Designing a helical minibinder against ribosome-binding factor A

The site on ribosome-binding factor A from an Oscillospiraceae bacterium poses a mixed chemical problem. Nonpolar side chains spread across strands, loops and a helix lie beside charged ones, so a binder has to cover greasy surface while accommodating the charges around it. All structures and binding outcomes here come from a prediction model, not from laboratory experiments.

Target: MPSHRTDRLNKDLRKEISAILTTMKDERLNTFLSVMRVEVTSDLSYAKVYVGSLKGGEQAKEACELLKKAGGYVRTELSKRLRIRKVPELTFLPDDSVDYYNKINAIIEGFKHE

Starting binder, 86 residues: SLRERMRRIVEGVRRATEEAAEAAARGEANDETLESLYYLLALLKVVAKELGSPAYREIEKAFQSDDIGEVIGVLERAIEALERML

The predicted pose of the binder on its target:
């Protein structure tokens, strides 16, 4: 069961990373992207950030490579915005954006429960 | 096309939201329910931003809510707004 600290950090990371993306000058990072999910380890040391793109998986993959190169900048911005000493180390991963329809269907099936 | 992709996304989110509302009505909502709802919000957020929809602001605020009924309500309103634009 996730702790209140991991849940809170997940929400804060989702919000602030989304804001940071919109302020970046590279148009591959500031349009058409969404932070789909954040998974923080229980010790708060690492976070996986899943990025999806309205334009599809290639933009999401390219964005993740750019964010990897800009990881120091993103962590510095997060430190300022969250007022925390230790920002988790971030790994940016493309969401399975090749077929959002399959992901949506999996969510639907999850709600039906048999 | 981008517009057709957006239509498909909104249509799928509508179906998922309807199933979530049914599950919530049955008392079957849990932590995974909320994460699934946030995924649906994230999809609508990018569509709303692309379309310049006023729903964008309400969607952004919904990420801070842990209330499943409140999040479902935002999804329902956002879906209606976006369908009118698509």
């Amino acid at each position: 069961m996730p702790s209140h600290r991991t849940d809170r950090l997940n929400k804060d990371l989702r919000k602030e990373i989304s804001a940071i993306l919109t302020t970046m000058k590279d148009e591959r990072l500031n349009t058409f992207l969404s932070v789909m999910r954040v998974e923080v380890t229980s010790d708060l040391s690492y976070a996986k950030v899943y990025v999806g793109s309205l334009k599809g998986g290639e933009q999401a993959k390219e964005a993740c490579e750019l964010l990897k190169k800009a990881g120091g900048y993103v962590r510095t911005e997060l430190s300022k915005r969250l007022r925390i000493r230790k920002v988790p180390e971030l790994t940016f991963l493309p969401d399975d954006s090749v077929d959002y329809y399959n992901k949506i269907n999996a969510i639907i099936e999850g709600f039906k429960h048999e | 096309s981008l517009r057709e992709r957006m239509r498909r996304i909104v249509e799928g989110v509508r179906r998922a939201t309807e199933e979530a509302a049914e599950a919530a009505a049955r008392g079957e909502a849990n932590d995974e329910t909320l994460e699934s709802l946030y995924y649906l919000l994230a999809l609508l957020k990018v569509v709303a931003k692309e379309l310049g929809s006023p729903a964008y602001r309400e969607i952004e605020k919904a990420f801070q809510s842990d209330d499943i009924g409140e999040v479902i309500g935002v999804l329902e309103r956002a879906i209606e707004a976006l369908e009118r634009m698509l």

Each trial is compared with the parent sequence, the best design up to that point. Swapped residues always belong to the binder, and the partners they contact belong to the target.

Trial 1 changes arginine 26 to valine and glutamate 50 to glutamine. The arginine hydrogen-bonds to the Phe111 backbone, and the glutamate lies against Phe32 and Leu54. The pair is predicted to bind worse. Valine cannot donate that side-chain bond and glutamine keeps only Phe32, so either loss may matter.

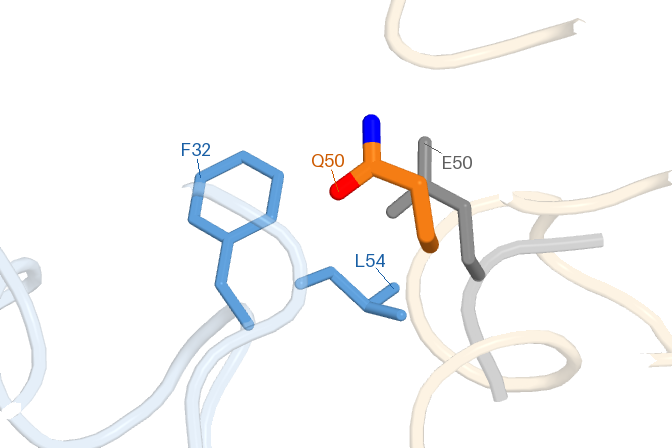
Glutamate 50 to glutamine near target Phe32 and Leu54, with the old side chain gray, the new one orange and target residues blue. Only one of the repeated predictions is pictured each time, with dashes for its possible hydrogen bonds; the text counts only contacts that most of the models share.

Trial 2 swaps arginine 5 to isoleucine, glutamate 19 to lysine and aspartate 66 to glycine. The originals respectively hydrogen-bond to the Leu54 backbone, touch Phe111 and Lys112, and form a salt bridge with Lys11. The calculation strongly disfavors the set. Both polar links vanish, and the lysine contacts Ile108 and Phe111 but not Lys112, perhaps through charge repulsion.

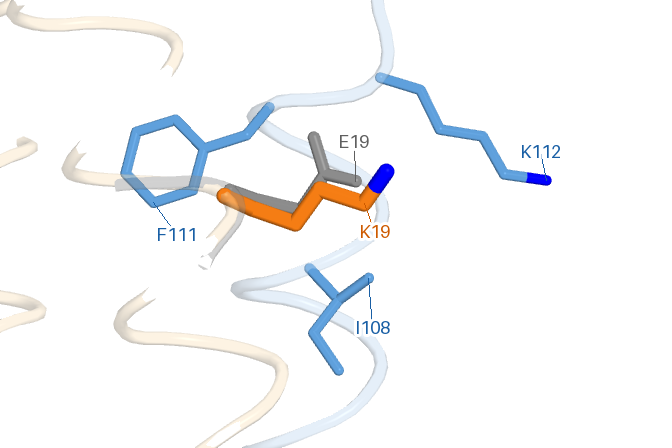
Glutamate 19 to lysine, with target Ile108, Phe111 and Lys112.

Trial 3 makes four swaps: methionine 6 to leucine, alanine 23 to arginine, tyrosine 39 to leucine and valine 46 to isoleucine. The methionine touches Leu54, the alanine Phe111, and the valine Phe32, Ser34 and Leu54. The tyrosine spans Met36, Asp95, Lys103 and Ile107, hydrogen-bonding to Asp95. Predicted binding is far worse, and the model cannot place the binder reliably. Losing the tyrosine's ring and hydroxyl is a plausible cause, though not an isolated one.

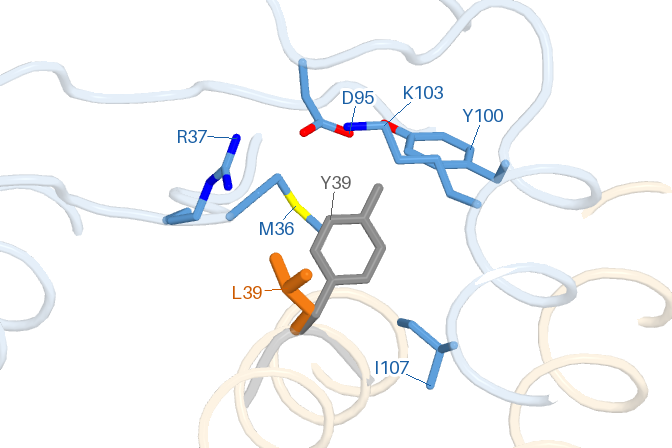
Tyrosine 39 to leucine, overlaid on the parent's pose, with target Met36, Asp95, Lys103 and Ile107.

Trial 4 turns alanine 20 to glycine and serine 36 to aspartate. Both originals touch Phe111, and the serine also meets Ile107. The pair is predicted to boost binding and enters the parent sequence. Glycine only grazes Phe111 and aspartate keeps the serine's partners, so the contacts do not explain the gain.

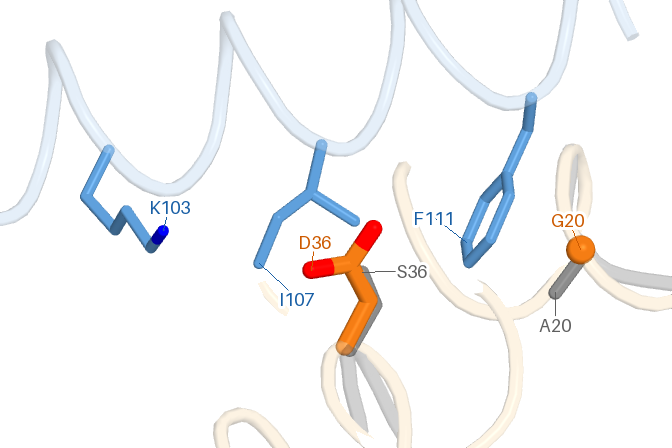
Serine 36 to aspartate and alanine 20 to glycine, with target Lys103, Ile107 and Phe111.

Trial 5 combines leucine 2 to alanine, asparagine 30 to leucine, tyrosine 39 to alanine and aspartate 66 to glutamate. The leucine covers Phe32 and Leu54, the asparagine has no stable partner, the tyrosine bonds to Asp95 amid Met36, Tyr100, Lys103 and Ile107, and the aspartate pairs with Lys11. This is predicted to be severely damaging, and no dependable complex emerges. Stripping two large interface side chains probably leaves too little packing.

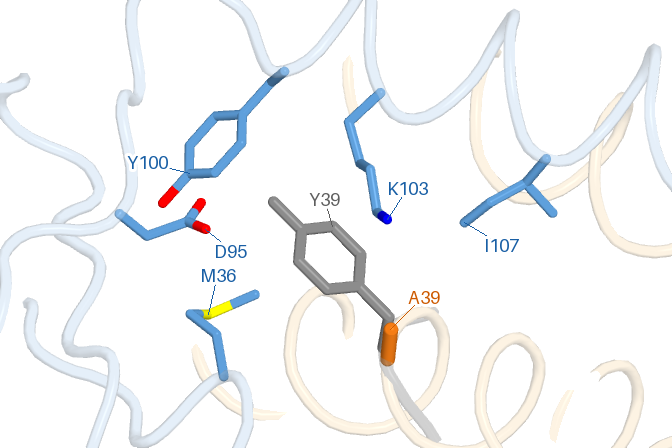
Tyrosine 39 to alanine, overlaid on the parent's pose, with target Met36, Asp95, Tyr100, Lys103 and Ile107.

Trial 6 changes valine 46 to phenylalanine and glutamate 50 to serine. Both originals touch Phe32 and Leu54, and the valine also meets Leu33 and Ser34. The variant is predicted to bind much worse. The ring additionally reaches Met36, Gly52, Ser53 and Tyr100, but serine loses Leu54, and binder Ala42 loses its backbone hydrogen bond to target Ser34. A rigid ring may wedge the surfaces apart, or the shortened residue 50 may be responsible.

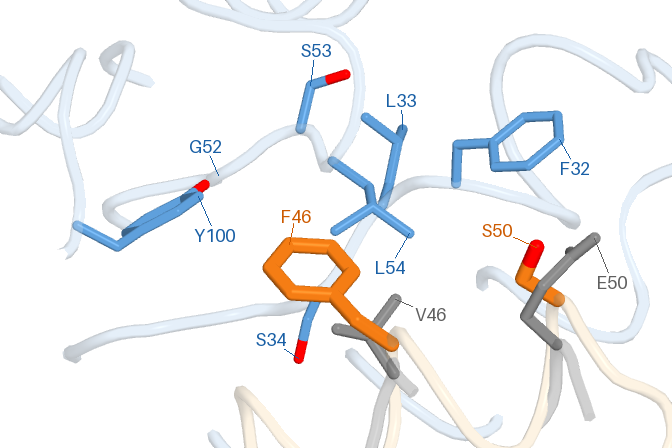
Valine 46 to phenylalanine and glutamate 50 to serine, with target Phe32, Ser34, Leu54 and Tyr100.

Trial 7 swaps isoleucine 9 to methionine, alanine 42 to arginine, lysine 49 to arginine and phenylalanine 63 to leucine. In order, the originals touch Tyr100, contact Met36 and Ser34, skim Thr22 and Asn30, and rest against Arg14. The calculation heavily disfavors the combination. Methionine adds Leu54, leucine loses Arg14, and both arginines gain hydrogen bonds to the target backbone. However, binder Arg42 sits close to target Arg14, and repulsion may outweigh the gains.

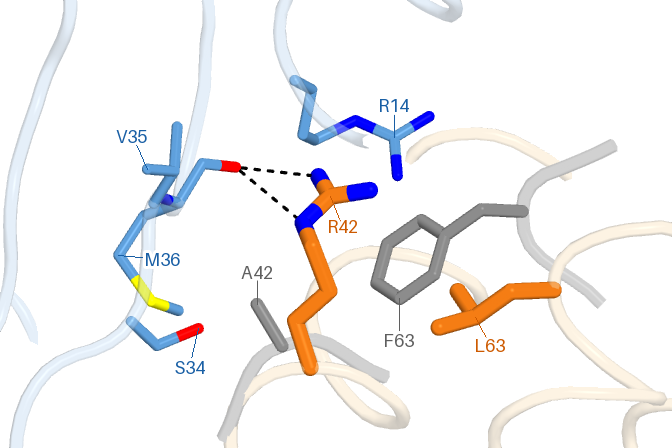
Alanine 42 to arginine and phenylalanine 63 to leucine, with target Arg14, Ser34 and Met36.

Trial 8 takes asparagine 30 to histidine, leucine 43 to methionine, lysine 49 to leucine and phenylalanine 63 to tyrosine. Leucine 43 nestles among Met36, Tyr100 and Ile104, and the phenylalanine meets Arg14, while the other two make little or no contact. Binding is predicted to diminish sharply. Methionine loses Met36 and tyrosine contacts Ser18 instead of Arg14, suggesting a poorer fit in either place.

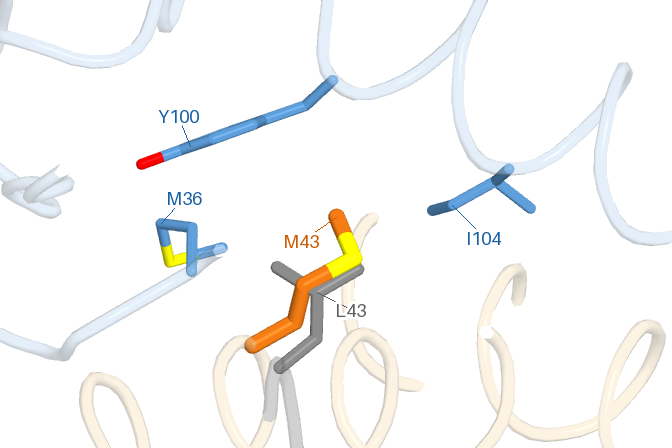
Leucine 43 to methionine, with target Met36, Tyr100 and Ile104.

Trial 9 changes glutamate 28 to arginine, valine 46 to methionine and glutamine 64 to glutamate. The glutamate has no lasting partner, the valine touches Phe32, Leu33, Ser34 and Leu54, and the glutamine brushes Lys11 and Lys15. The set is predicted to be beneficial and becomes the parent sequence. Arginine reaches Glu114 and bonds to the Phe111 backbone, methionine gives up Phe32 but extends to Met36, Ser53 and Tyr100, and the new glutamate pairs with Lys15. Binder Arg5 and Arg8 also form salt bridges with target Asp99. Flexible packing and matched charges could both contribute.

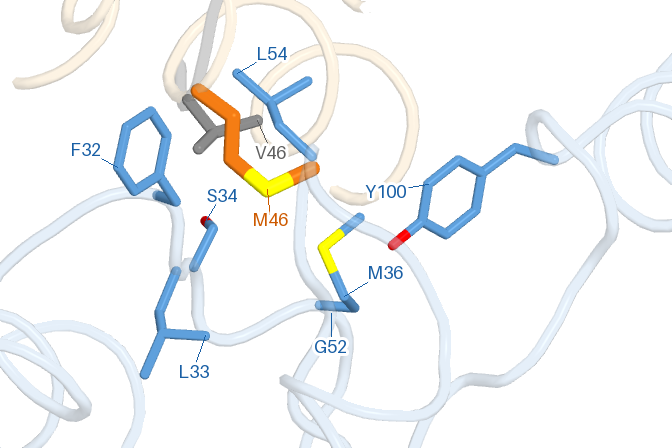
Valine 46 to methionine, with target Phe32, Ser34, Met36, Leu54 and Tyr100.

Trial 10 introduces leucine 2 to proline, isoleucine 9 to methionine, alanine 16 to lysine and valine 47 to serine. The first three originals touch Leu54, Tyr100 and Ile108 respectively, and the valine lightly contacts Leu54. The predicted effect is highly deleterious, leaving the binder's placement uncertain. Lysine may be too long and charged for the space by Ile108, and proline may disturb the first helix.

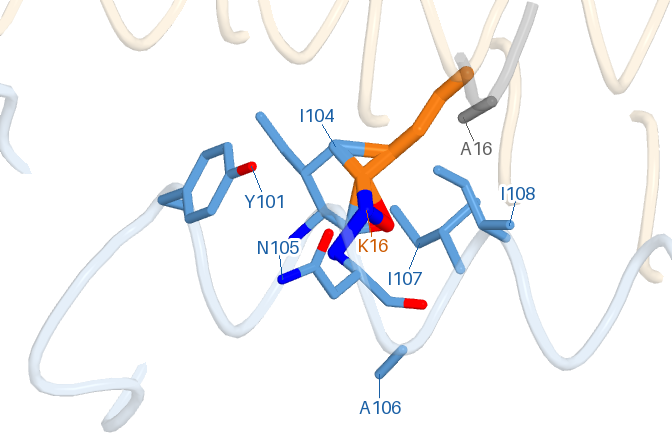
Alanine 16 to lysine, with target Ile104, Ile107 and Ile108.

Trial 11 swaps alanine 16 to serine, leucine 43 to isoleucine and glutamate 64 to leucine. The alanine touches Ile108, the leucine fits among Met36, Tyr100 and Ile104, and the glutamate pairs with Lys15. This design is predicted to bind far worse. Serine loses Ile108, isoleucine only skims Met36 and Tyr101, and the salt bridge disappears. Isoleucine's branching near the backbone may suit this pocket poorly.

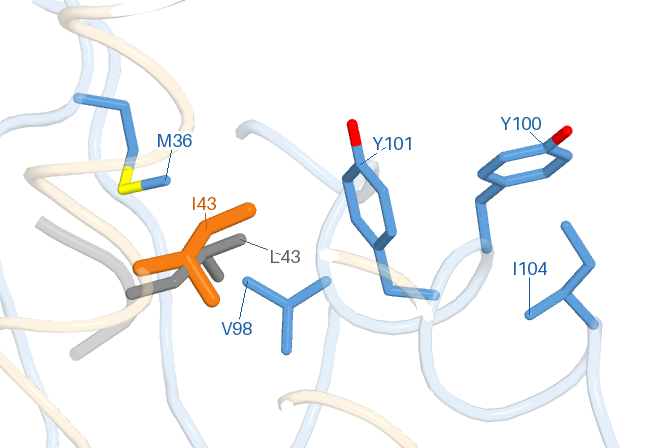
Leucine 43 to isoleucine, with target Met36, Tyr100, Tyr101 and Ile104.

Trial 12 turns arginine 5 to methionine and glutamate 64 to glycine. The arginine bonds to the Leu54 backbone and pairs with Asp99, and the glutamate pairs with Lys15. The calculation disfavors the change. Methionine lies against Leu54, but both salt bridges go, as does the one from binder Arg8 to target Asp99. Nonpolar contact apparently fails to replace them.

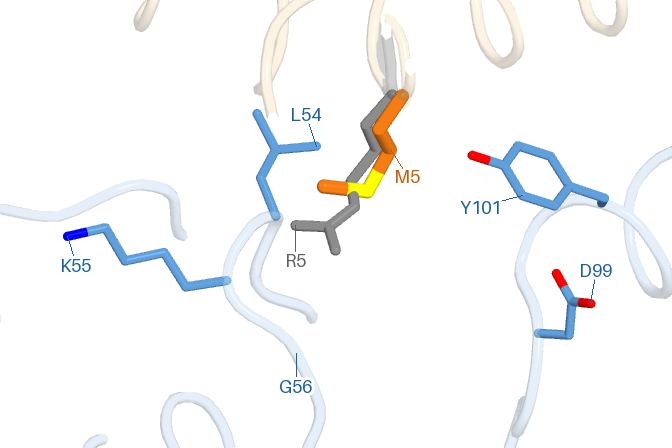
Arginine 5 to methionine, with target Leu54, Lys55 and Asp99.

Trial 13 makes the swaps glutamate 19 to alanine, alanine 23 to leucine, alanine 42 to valine and phenylalanine 63 to leucine. The originals touch, in turn, Phe111 and Lys112, Phe111, Met36, and Arg14. The result is predicted to be advantageous, and all four pass into the parent sequence. Residue 19 keeps Phe111, leucine 23 covers Phe111 and Glu114, valine stays on Met36, and leucine 63 makes only glancing contact. Added nonpolar bulk at 23 and 42 may explain the gain. The same swap at 63 appears in trial 7, so it does not decide the outcome alone.

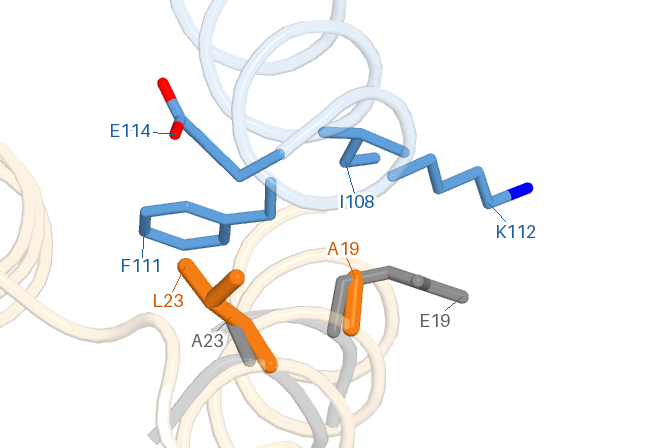
Glutamate 19 to alanine and alanine 23 to leucine, with target Phe111, Lys112 and Glu114.

Trial 14 takes arginine 28 to glutamate, aspartate 36 to serine, methionine 46 to valine and leucine 63 to phenylalanine, all starting residues. The arginine touches Glu114, the aspartate Ile107 and Phe111, and the methionine Ser34, Met36 and Leu54, while the leucine grazes Lys11 and Arg14. These reversions are predicted to diminish binding greatly. Phenylalanine regains Arg14 and serine keeps both partners, but residue 28 loses Glu114 and valine falls short of Met36, which may account for part of the drop.

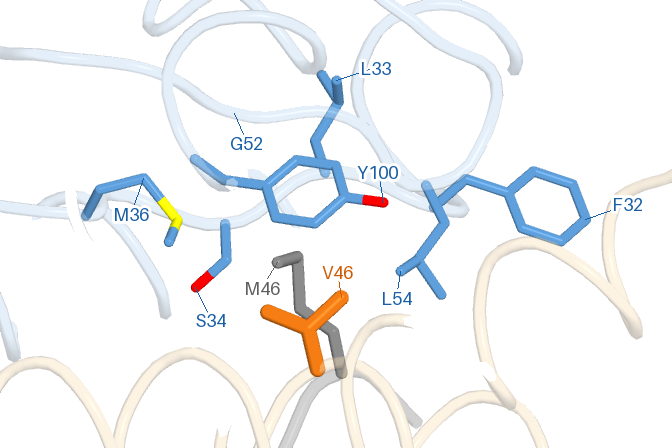
Methionine 46 to valine, with target Ser34, Met36 and Leu54.

Trial 15 changes alanine 16 to valine, alanine 19 to serine, leucine 23 to isoleucine and glutamate 50 to serine. Residue 16 touches Ile108, 19 and 23 touch Phe111, 23 also meets Glu114, and 50 covers Phe32 and Leu54. The calculation strongly disfavors them together. Valine adds Ile104, Ile107 and Phe111, possibly crowding the helices, while isoleucine loses Glu114 and serine 50 hardly reaches its partners.

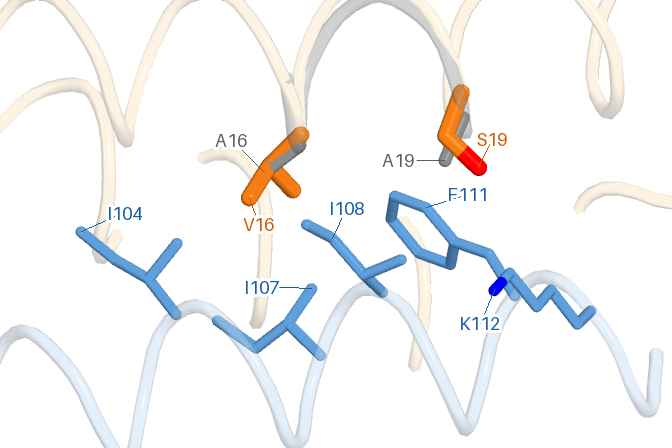
Alanine 16 to valine and alanine 19 to serine, with target Ile104, Ile107, Ile108 and Phe111.

Trial 16 swaps arginine 28 to alanine and threonine 33 to isoleucine, at positions touching Glu114 and Phe111 respectively. The pair is predicted to be neutral, and the parent sequence stands. Isoleucine keeps Phe111 while alanine loses Glu114, suggesting that the arginine is dispensable unless the swaps offset each other.

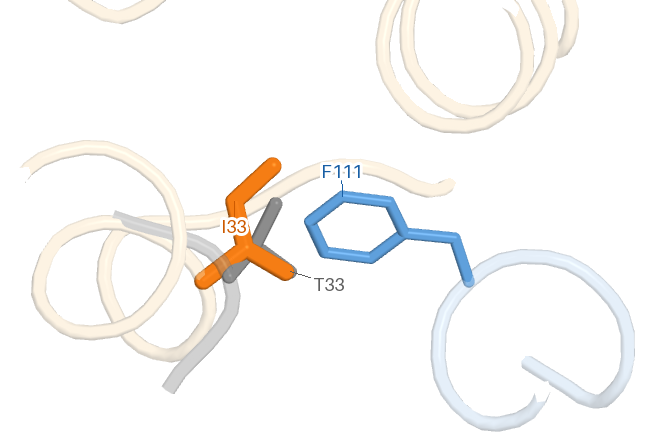
Threonine 33 to isoleucine, with target Phe111.

The best design comes from trial 13 and also carries the swaps of trials 4 and 9. It is predicted to bind far better than the starting binder, with a confidently modelled interface.

Final binder: SLRERMRRIVEGVRRATEAGAELAARGRANDETLEDLYYLLVLLKMVAKELGSPAYREIEKALESDDIGEVIGVLERAIEALERML

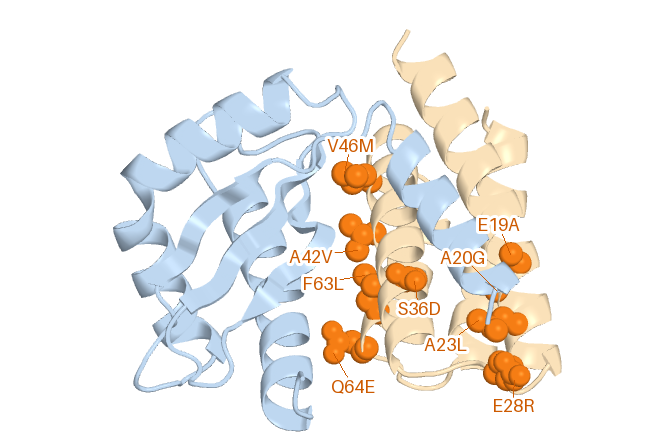
The final complex, with the target pale blue, the binder pale orange and side chains that differ from the start as orange spheres.

The predictions favor a closely fitted, mostly nonpolar center, although grouped swaps make each position's role an inference. On the binder, they favor tyrosine at 39 to reach target Asp95, and leucine at 43, valine at 42 and flexible methionine at 46 around target Met36. Facing target Ile108 and Phe111, they favor small alanines at 16 and 19 and leucine at 23, alongside glycine at 20 and aspartate at 36.

At the edges, the favored binder has Arg5 and Arg8 opposite target Asp99, Glu64 and Asp66 opposite target Lys15 and Lys11, and Glu50 lying across target Phe32 and Leu54. The calculation disfavors designs that remove the tyrosine at 39, replace leucine 43 or alanine 16, shorten residue 50, break those salt bridges or put a positive charge beside target Arg14. More contact alone is not enough, as the designs with phenylalanine at 46 and valine at 16 suggest.